# Fitting an antibody Fv to an OmpR/PhoB-type domain

A tyrosine, able both to bury its ring and to form hydrogen bonds, stood out among the aliphatic and charged residues of a largely helical site. The target was an OmpR/PhoB-type domain-containing protein from Flavobacteriia.

Target sequence: MPKKEFELLSLLSSKPDKVFKREKIMEKVWGEKVIVGDRTIDVHIRKLREKIGDKYFKTIKGVGYKFIIEE

Starting Fv: VH: EVQLQESGPSLVKPSQTLSLTCSVTGVSITSVSLNWIRKFPGNKFEYMGYITSDGNTYYNPSLKSRISFTRDTSKNQFYLKLNSVTTEDTATYYCAIRRPKIWGAGTTVTVSS VL: DVVMTQSPVSLPVSLGDQASISCRSSQSFVLIVLLTLYHWFLQKPGQSPKLLIYKGSNQASGVPDRFSGSGSGTDFTFKISRVEAEDLGVYFCFQNFFLPSTFGGGTKLEIK

Predicted complex (target, then binder):
């Protein structure tokens, strides 16, 4: 698993059910000093979904992402 | 009490389609994701895939386009179809939910001419 | 696919012995959340698999305290502190995180 995919997974899964705003995700995973495109988070989420499936990541439209584990 | 029960033919001829039903009691199938798993002779399990509570499917690439999952929410049943079977598809087939923690009893299918 | 390499294949024991089964995965499970989808099952002849250990180390409901699981990363261990006759059967490790989900090859626990 690529480093940024792992870091994104680690962040979102650290607090299940918490909505992480896109700005917070960018800061925590890519850092405050790194400028990346608007779609960088979405591309990494897509790569994670390919590896672990669709059921763990919920998109909160216009806001960000949360991680869930179904019982 | 949530229960699962697999049903279908015990014998299928090569090249035919295997069709199995998983009947669910005690919970609505619109609230669970269902896994299909099979066990070959010799204690080898294979995860076949899942169908989610929303009806989205995942299929193990090893089965490619031969397999499909459907469901009927009015009957509270899940269905498996496996096309073009060979003797290598001889196995005990299980449906299971929750991790999976809850398994059906399994149904043994022999593919033989 | 994530390969789950389970050893030994056969584990002969005397009743009352400690039994230890190892499982090695080809992918690392270093995040604590990933362990929630790493399980141990027992299957006795003619029965469906029974969940014994879930989340890497948690005993399932109704499972005796003599069963334990541990490990992280790529190396996982299942232990029975004192084997009883009801413990005989085939044990499987299972990961349900990386697609497709995969099982170990099984360890048959039997009387020597």
């Amino acid at each position: 698993m690529p480093k940024k995919e792992f870091e994104l997974l680690s962040l979102l899964s650290s607090k299940p059910d918490k909505v992480f705003k896109r700005e917070k995700i960018m800061e925590k995973v890519w850092g405050e000093k790194v400028i990346v495109g608007d779609r960088t988070i979405d591309v990494h989420i897509r790569k994670l979904r390919e590896k672990i499936g669709d059921k763990y990541f919920k998109t909160i439209k216009g806001v960000g992402y949360k991680f869930i584990i179904e019982e | 009490e949530v229960q699962l029960q697999e049903s279908g033919p015990s014998l299928v001829k090569p090249s035919q389609t295997l069709s199995l039903t998983c009947s669910v009691t005690g919970v609505s199938i619109t609230s669970v994701s269902l896994n299909w798993i099979r066990k070959f002779p010799g204690n080898k399990f294979e995860y076949m895939g899942y169908i989610t509570s929303d009806g989205n499917t995942y299929y193990n690439p090893s089965l490619k386009s031969r397999i499909s999952f459907t469901r009927d929410t009015s009957k509270n049943q899940f269905y498996l179809k496996l096309n073009s079977v060979t003797t290598e598809d001889t196995a005990t087939y299980y449906c299971a939910i929750r991790r999976p923690k809850i398994w059906g009893a399994g149904t043994t299918v022999t593919v033989s001419s | 696919d994530v390969v789950m390499t389970q050893s030994p294949v056969s584990l002969p024991v005397s009743l009352g012995d400690q039994a230890s089964i190892s499982c090695r995965s080809s992918q690392s499970f270093v995040l604590i959340v990933l362990l929630t989808l790493y399980h141990w099952f027992l299957q006795k002849p003619g029965q469906s698999p029974k969940l014994l250990i879930y989340k890497g180390s948690n005993q399932a409901s109704g499972v005796p305290d003599r069963f334990s699981g541990s490990g992280s990363g790529t190396d996982f261990t299942f232990k029975i502190s004192r084997v009883e006759a009801e413990d005989l059967g085939v044990y499987f490790c299972f990961q349900n995180f990386f697609l497709p989900s995969t099982f170990g090859g099984g360890t048959k626990l039997e009387i020597k």

Nothing was measured experimentally; all structures and binding effects were computed predictions. Numbering runs sequentially along each chain. Binder residues are marked heavy or light, and unmarked residues belong to the target. Each trial modified the current lead, initially the starting Fv.

## Trial 1: light F97→T + light L99→F

In CDR-L3, light F97 lay against L9, I52 and Y56, while light L99 touched I52 and G53 and bonded backbone to backbone with K51. The variant was predicted to engage the target about as strongly as the current lead did. The pose shifted: the threonine made a backbone hydrogen bond to Y56, and the new phenylalanine had no steady partner. A salt bridge from heavy D54 to K58 may have offset the losses.

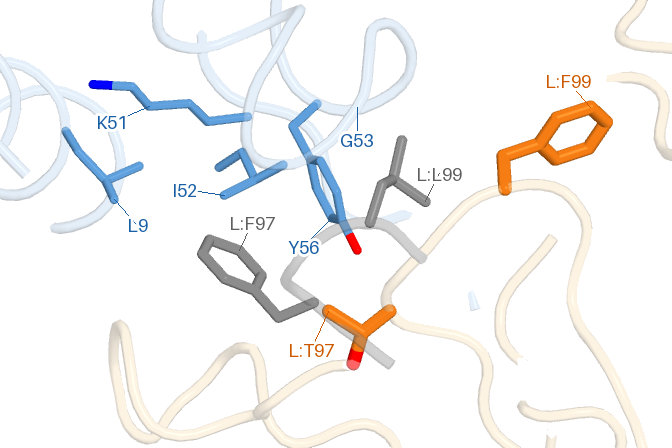
Light F97→T + light L99→F near L9, K51, I52 and Y56, with old side chains gray, new ones orange and target residues blue. Only one of the repeated predictions is pictured each time, with dashes for its possible hydrogen bonds; the discussion ignores those that don't recur across predictions.

## Trial 2: light V33→T

Light V33 in CDR-L1 rested on S13 and F67. The substitution had essentially no effect on predicted binding. Threonine kept neither contact, suggesting that they contributed little.

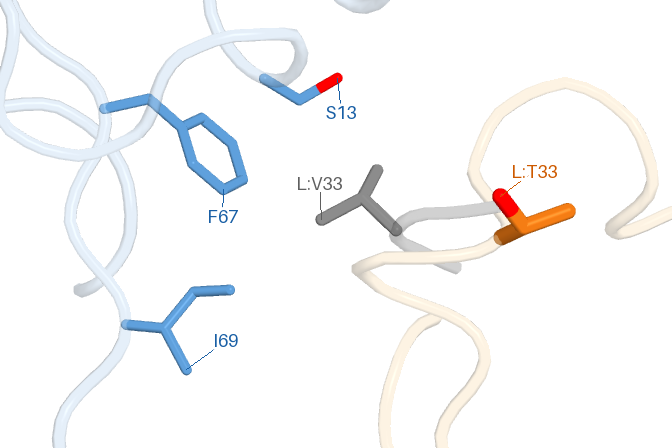
Light V33→T beside S13, F67 and I69.

## Trial 3: heavy S33→L

Heavy S33 in CDR-H1 hydrogen-bonded to E70. With leucine in place, the modelled binder plausibly bound about the same. Packing against K55 and E70 replaced the hydrogen bond, perhaps an even trade.

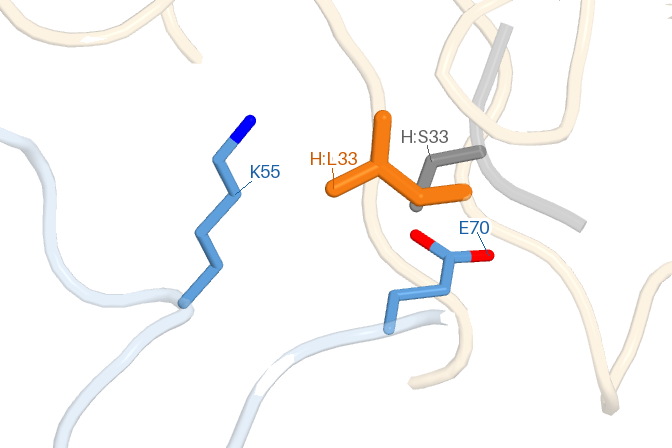
Heavy S33→L beside K55 and E70.

## Trial 4: light F97→Y

This substitution added a hydroxyl to the ring lying against L9, I52 and Y56. Contact with the target was expected to weaken. The variant could not be placed reliably, although burying a polar group among nonpolar side chains was a possible cost.

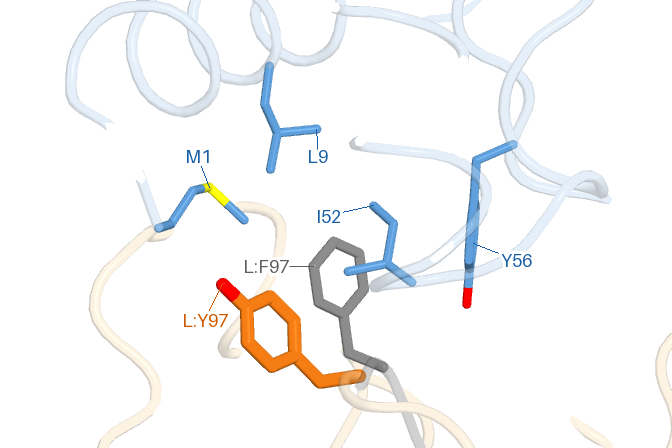
Light F97→Y among M1, L9, I52 and Y56.

## Trial 5: light N96→D

Light N96 in CDR-L3 made a backbone hydrogen bond to Y56. Relative to the current lead, predicted binding remained about level. Aspartate kept that bond and added a salt bridge to K55, while light V33 left F67. The cost of desolvating the charges may have cancelled their attraction.

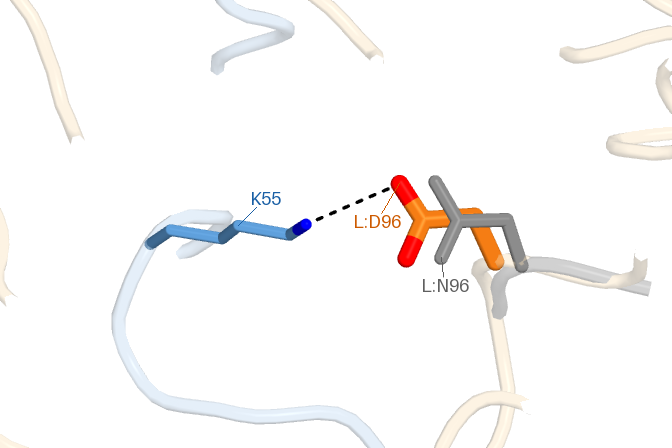
Light N96→D beside K55.

## Trial 6: heavy Y50→K + light F97→V

Heavy Y50 in CDR-H2 grazed G53 and D54, and light F97 covered L9, I52 and Y56. The variant was computed to engage the target less strongly than the current lead did. Its pose was uncertain, and the effects of removing the two rings could not be separated.

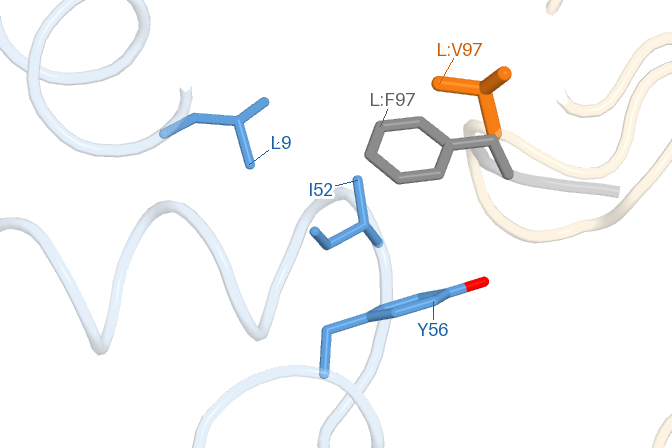
Light F97→V near L9, I52 and Y56, with the variant laid onto the earlier pose.

## Trial 7: heavy S33→P

Proline removed the hydroxyl of heavy S33, the partner of E70. The substitution left predicted binding much as it was. No dependable pose emerged to explain this tolerance.

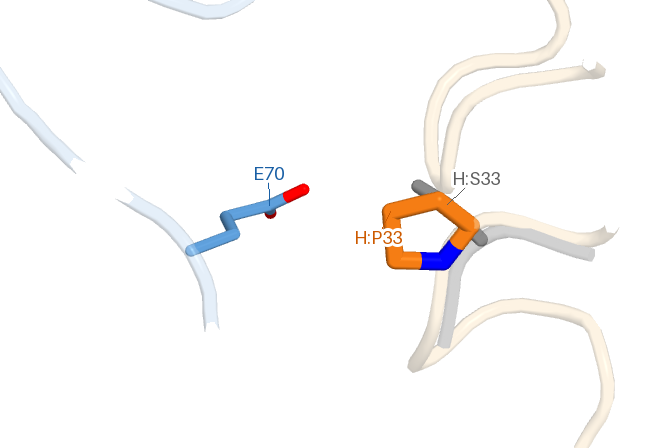
Heavy S33→P beside E70.

## Trial 8: heavy R98→F + light F98→Y

Heavy R98 in CDR-H3 leaned on E71, and light F98 in CDR-L3 on I52. With both replaced, the modelled binder plausibly bound about as well. The phenylalanine still met E71, whereas the tyrosine only brushed K51, so neither original side chain seemed essential.

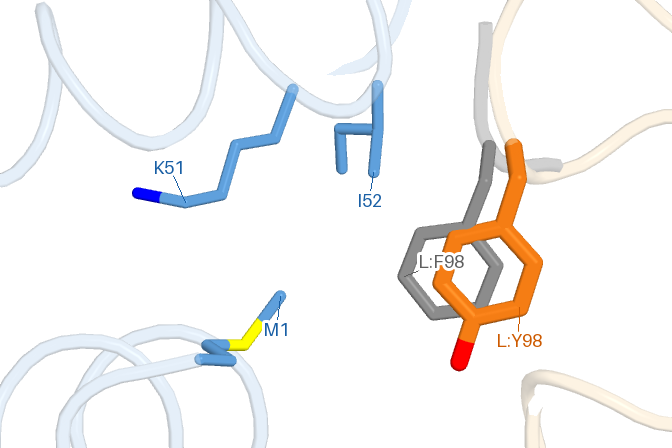
Light F98→Y near M1, K51 and I52.

## Trial 9: heavy S33→D + light F97→V

Heavy S33 bonded to E70, and light F97 contacted L9, I52 and Y56. With both substitutions applied, binding was expected to weaken. No reliable pose was found. Repulsion from E70 or valine's shorter reach could have contributed.

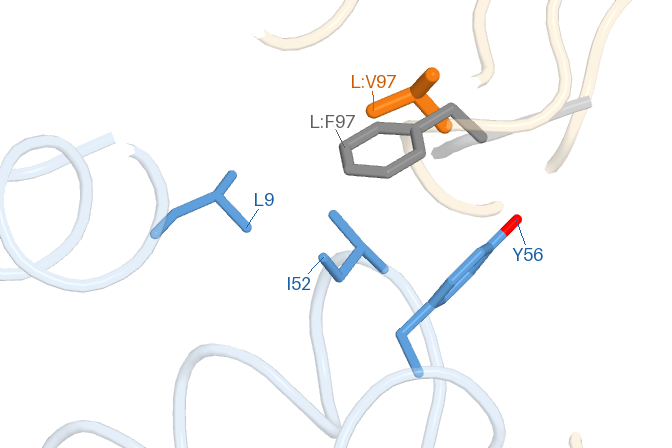
Light F97→V beside L9, I52 and Y56.

## Trial 10: heavy S31→T

Heavy S31 in CDR-H1 had no lasting target contact. Relative to the current lead, predicted binding hardly changed. Threonine found no partner either, which probably explained the indifference.

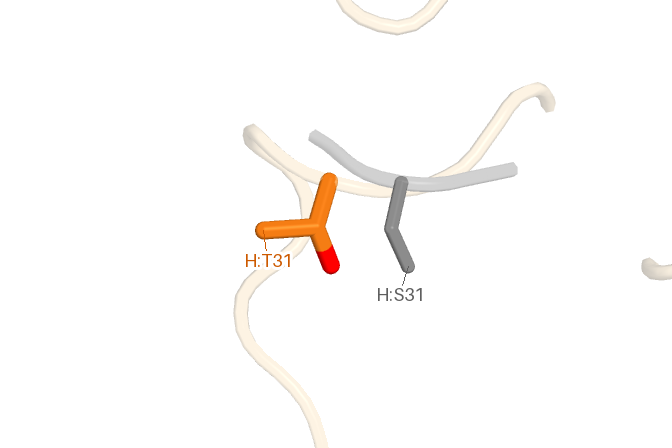
Heavy S31→T, with no target residue close enough to draw.

## Trial 11: light V30→P + light T36→Y

In CDR-L1, light V30 touched F6 and light T36 just reached I69. The variant was predicted to engage the target more strongly, and it replaced the starting Fv as the current lead.

In a shifted pose, proline lay against F6, L9 and S10, and tyrosine against I69. Light L31 released F6 and L9, and light L99 left G53. Proline may have stiffened the loop while the larger ring filled a gap, but neither substitution was tested alone.

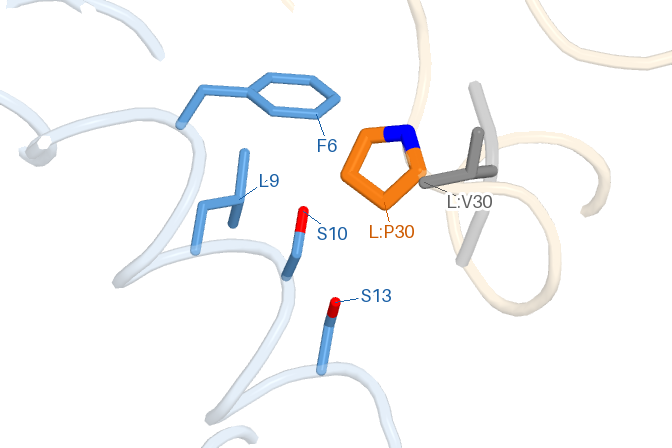
Light V30→P near F6, L9, S10 and S13, with the old binder laid onto the new pose.

## Trial 12: heavy Y58→N + light F97→L

Heavy Y58 in CDR-H2 had no steady partner, while light F97 now touched L9, I52, Y56 and F67. The pair had little effect on predicted binding. Asparagine stayed unengaged, and leucine retained only I52 and Y56. Gained contacts, heavy Y50 with K55 and light L99 with G53, perhaps compensated.

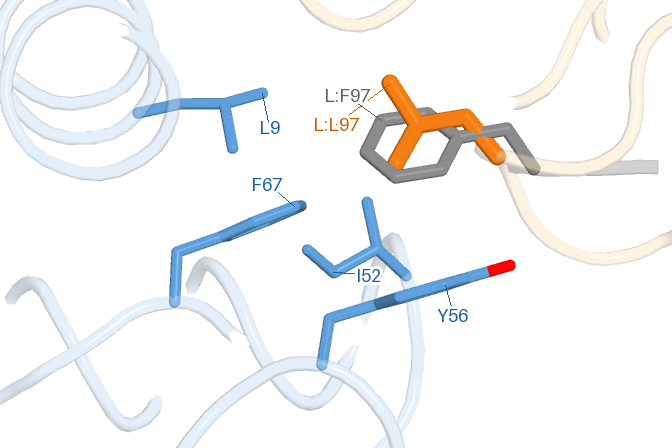
Light F97→L among L9, I52, Y56 and F67.

## Trial 13: light V33→L + light F97→I

Light V33 touched F67, as did light F97 along with L9, I52 and Y56. With both replaced, the modelled binder plausibly bound worse. The pose moved, leucine met L9 as light P30 left it, and isoleucine merely skimmed K51 and I52. Lost nonpolar packing may have outweighed new heavy-chain hydrogen bonds to E70 and K55.

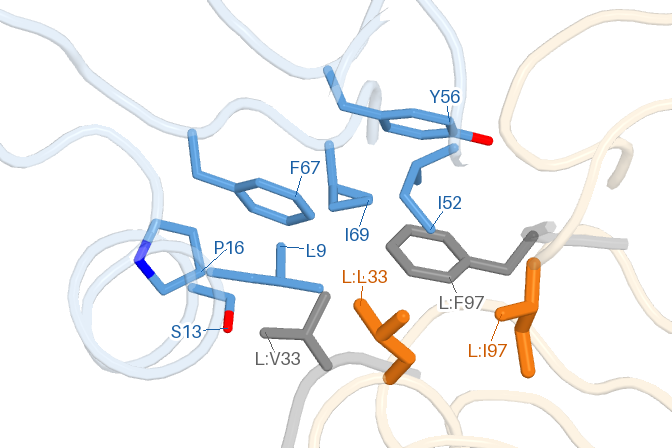
Light V33→L + light F97→I near L9, I52, Y56 and F67.

## Trial 14: light S101→Y

Light S101 in CDR-L3 made no persistent target contact. With tyrosine there, contact with the target was expected to strengthen, and the variant became the current lead.

The tyrosine lay against K55 and hydrogen-bonded to the backbone of I52, apparently spanning a gap that serine could not. As the pose shifted, heavy S33 bonded to E70 and heavy Y50 to the backbone of D54. In exchange, light P30 lost L9, and light F97 lost Y56 and F67.

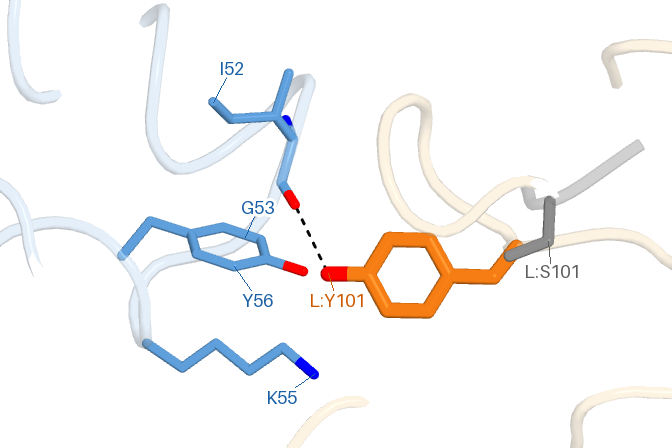
Light S101→Y beside I52, G53, K55 and Y56.

## Trial 15: light F97→L

Light F97 now sat against M1, L9 and I52. Relative to the current lead, predicted binding deteriorated. Leucine reached only I52, although light F98 picked up M1 and I52, and heavy T52 lost K55. In this pose, the smaller side chain probably underfilled the patch.

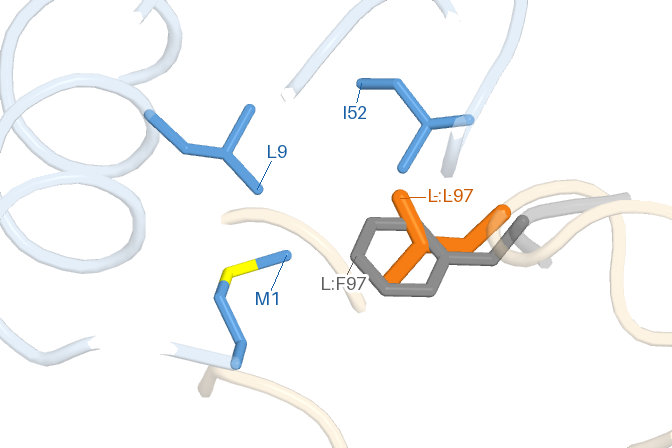
Light F97→L near M1, L9 and I52.

## Trial 16: light L99→E

Light L99 bonded backbone to backbone with K51 and lay across K51, I52 and G53. The variant was predicted to engage the target far less strongly than the current lead did. It could not be placed with confidence. A partly buried charge, or repulsion from nearby E50, may have been responsible.

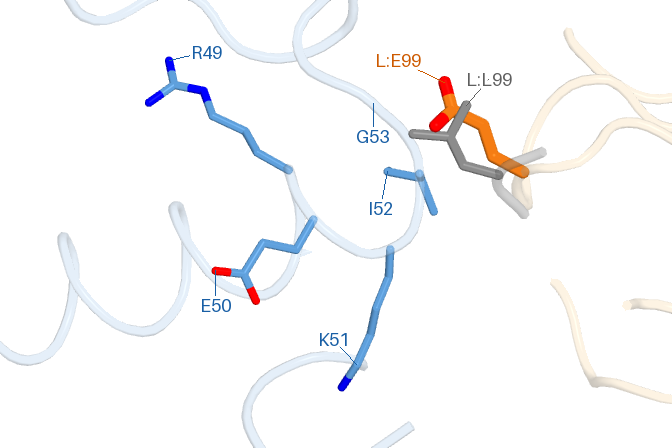
Light L99→E beside R49, E50, K51, I52 and G53.

## Trial 17: light L99→Q

Glutamine replaced the same leucine over K51, I52 and G53. The substitution had no clear effect on predicted binding. Glutamine preserved leucine's contacts and added a hydrogen bond to the backbone of E50, while heavy R98 left E71. Because glutamine and glutamate are similar in size, charge was the likely cause of the preceding loss.

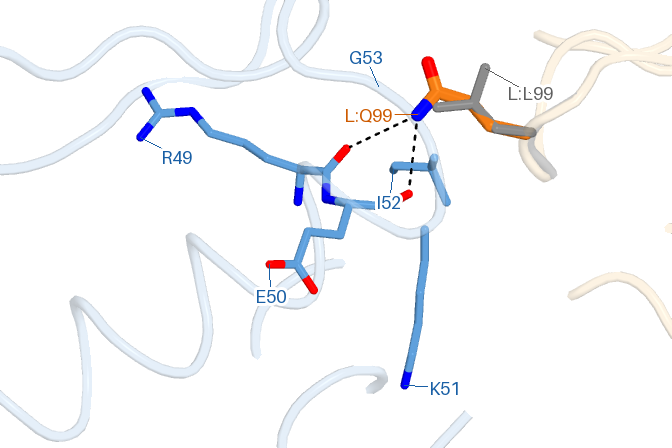
Light L99→Q beside R49, E50, K51, I52 and G53.

## Trial 18: light N96→E

Light N96 now held Y56 through both backbone and side-chain hydrogen bonding. With glutamate in place, the modelled binder plausibly bound better, and the substitution was kept. Glutamate retained those bonds and formed a salt bridge with K55. Aspartate had formed that bridge without benefit, so the longer side chain, the intervening changes in pose, or both may have made the difference.

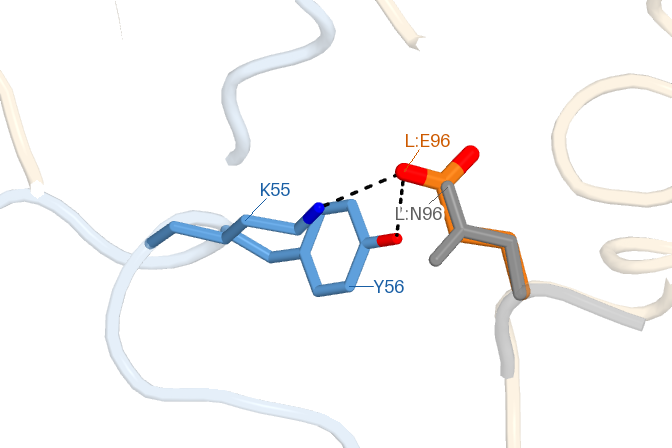
Light N96→E beside K55 and Y56.

## The resulting Fv

The best design carried light V30→P + light T36→Y + light N96→E + light S101→Y. It was predicted to bind far better than the start, with moderate confidence in its interface.

Final Fv: VH: EVQLQESGPSLVKPSQTLSLTCSVTGVSITSVSLNWIRKFPGNKFEYMGYITSDGNTYYNPSLKSRISFTRDTSKNQFYLKLNSVTTEDTATYYCAIRRPKIWGAGTTVTVSS VL: DVVMTQSPVSLPVSLGDQASISCRSSQSFPLIVLLYLYHWFLQKPGQSPKLLIYKGSNQASGVPDRFSGSGSGTDFTFKISRVEAEDLGVYFCFQEFFLPYTFGGGTKLEIK

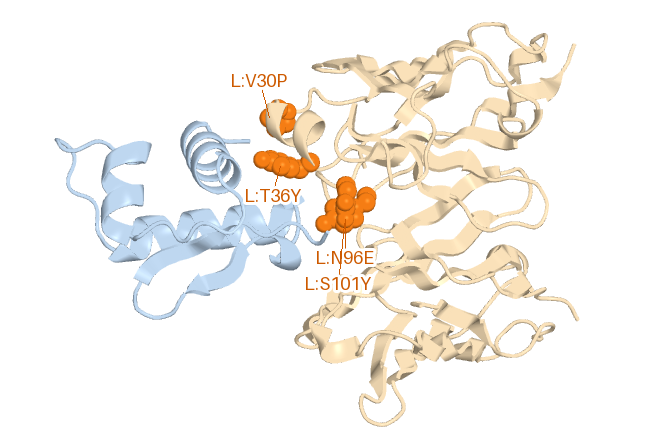
The final complex, with the target pale blue, the binder pale orange and side chains changed from the start as orange spheres.

## What the target wanted

The predictions favored an interface centred on CDR-L3. Phenylalanine at light 97 suited M1, L9 and I52, while tyrosine at light 101 reached K55 and the backbone of I52. Glutamate at light 96 engaged K55 and Y56, and uncharged leucine or glutamine at light 99 preserved the backbone pairing with K51.

In CDR-L1, proline at light 30 and tyrosine at light 36 were favored as a pair, the first meeting F6 and the second P16 and I69. The heavy chain added hydrogen bonds to D54 and E70, although heavy 33 had tolerated leucine and proline in the starting Fv.

The predictions argued most strongly against glutamate at light 99. They also discouraged replacing light F97: tyrosine or leucine alone weakened computed binding, and smaller residues paired with other substitutions at best broke even.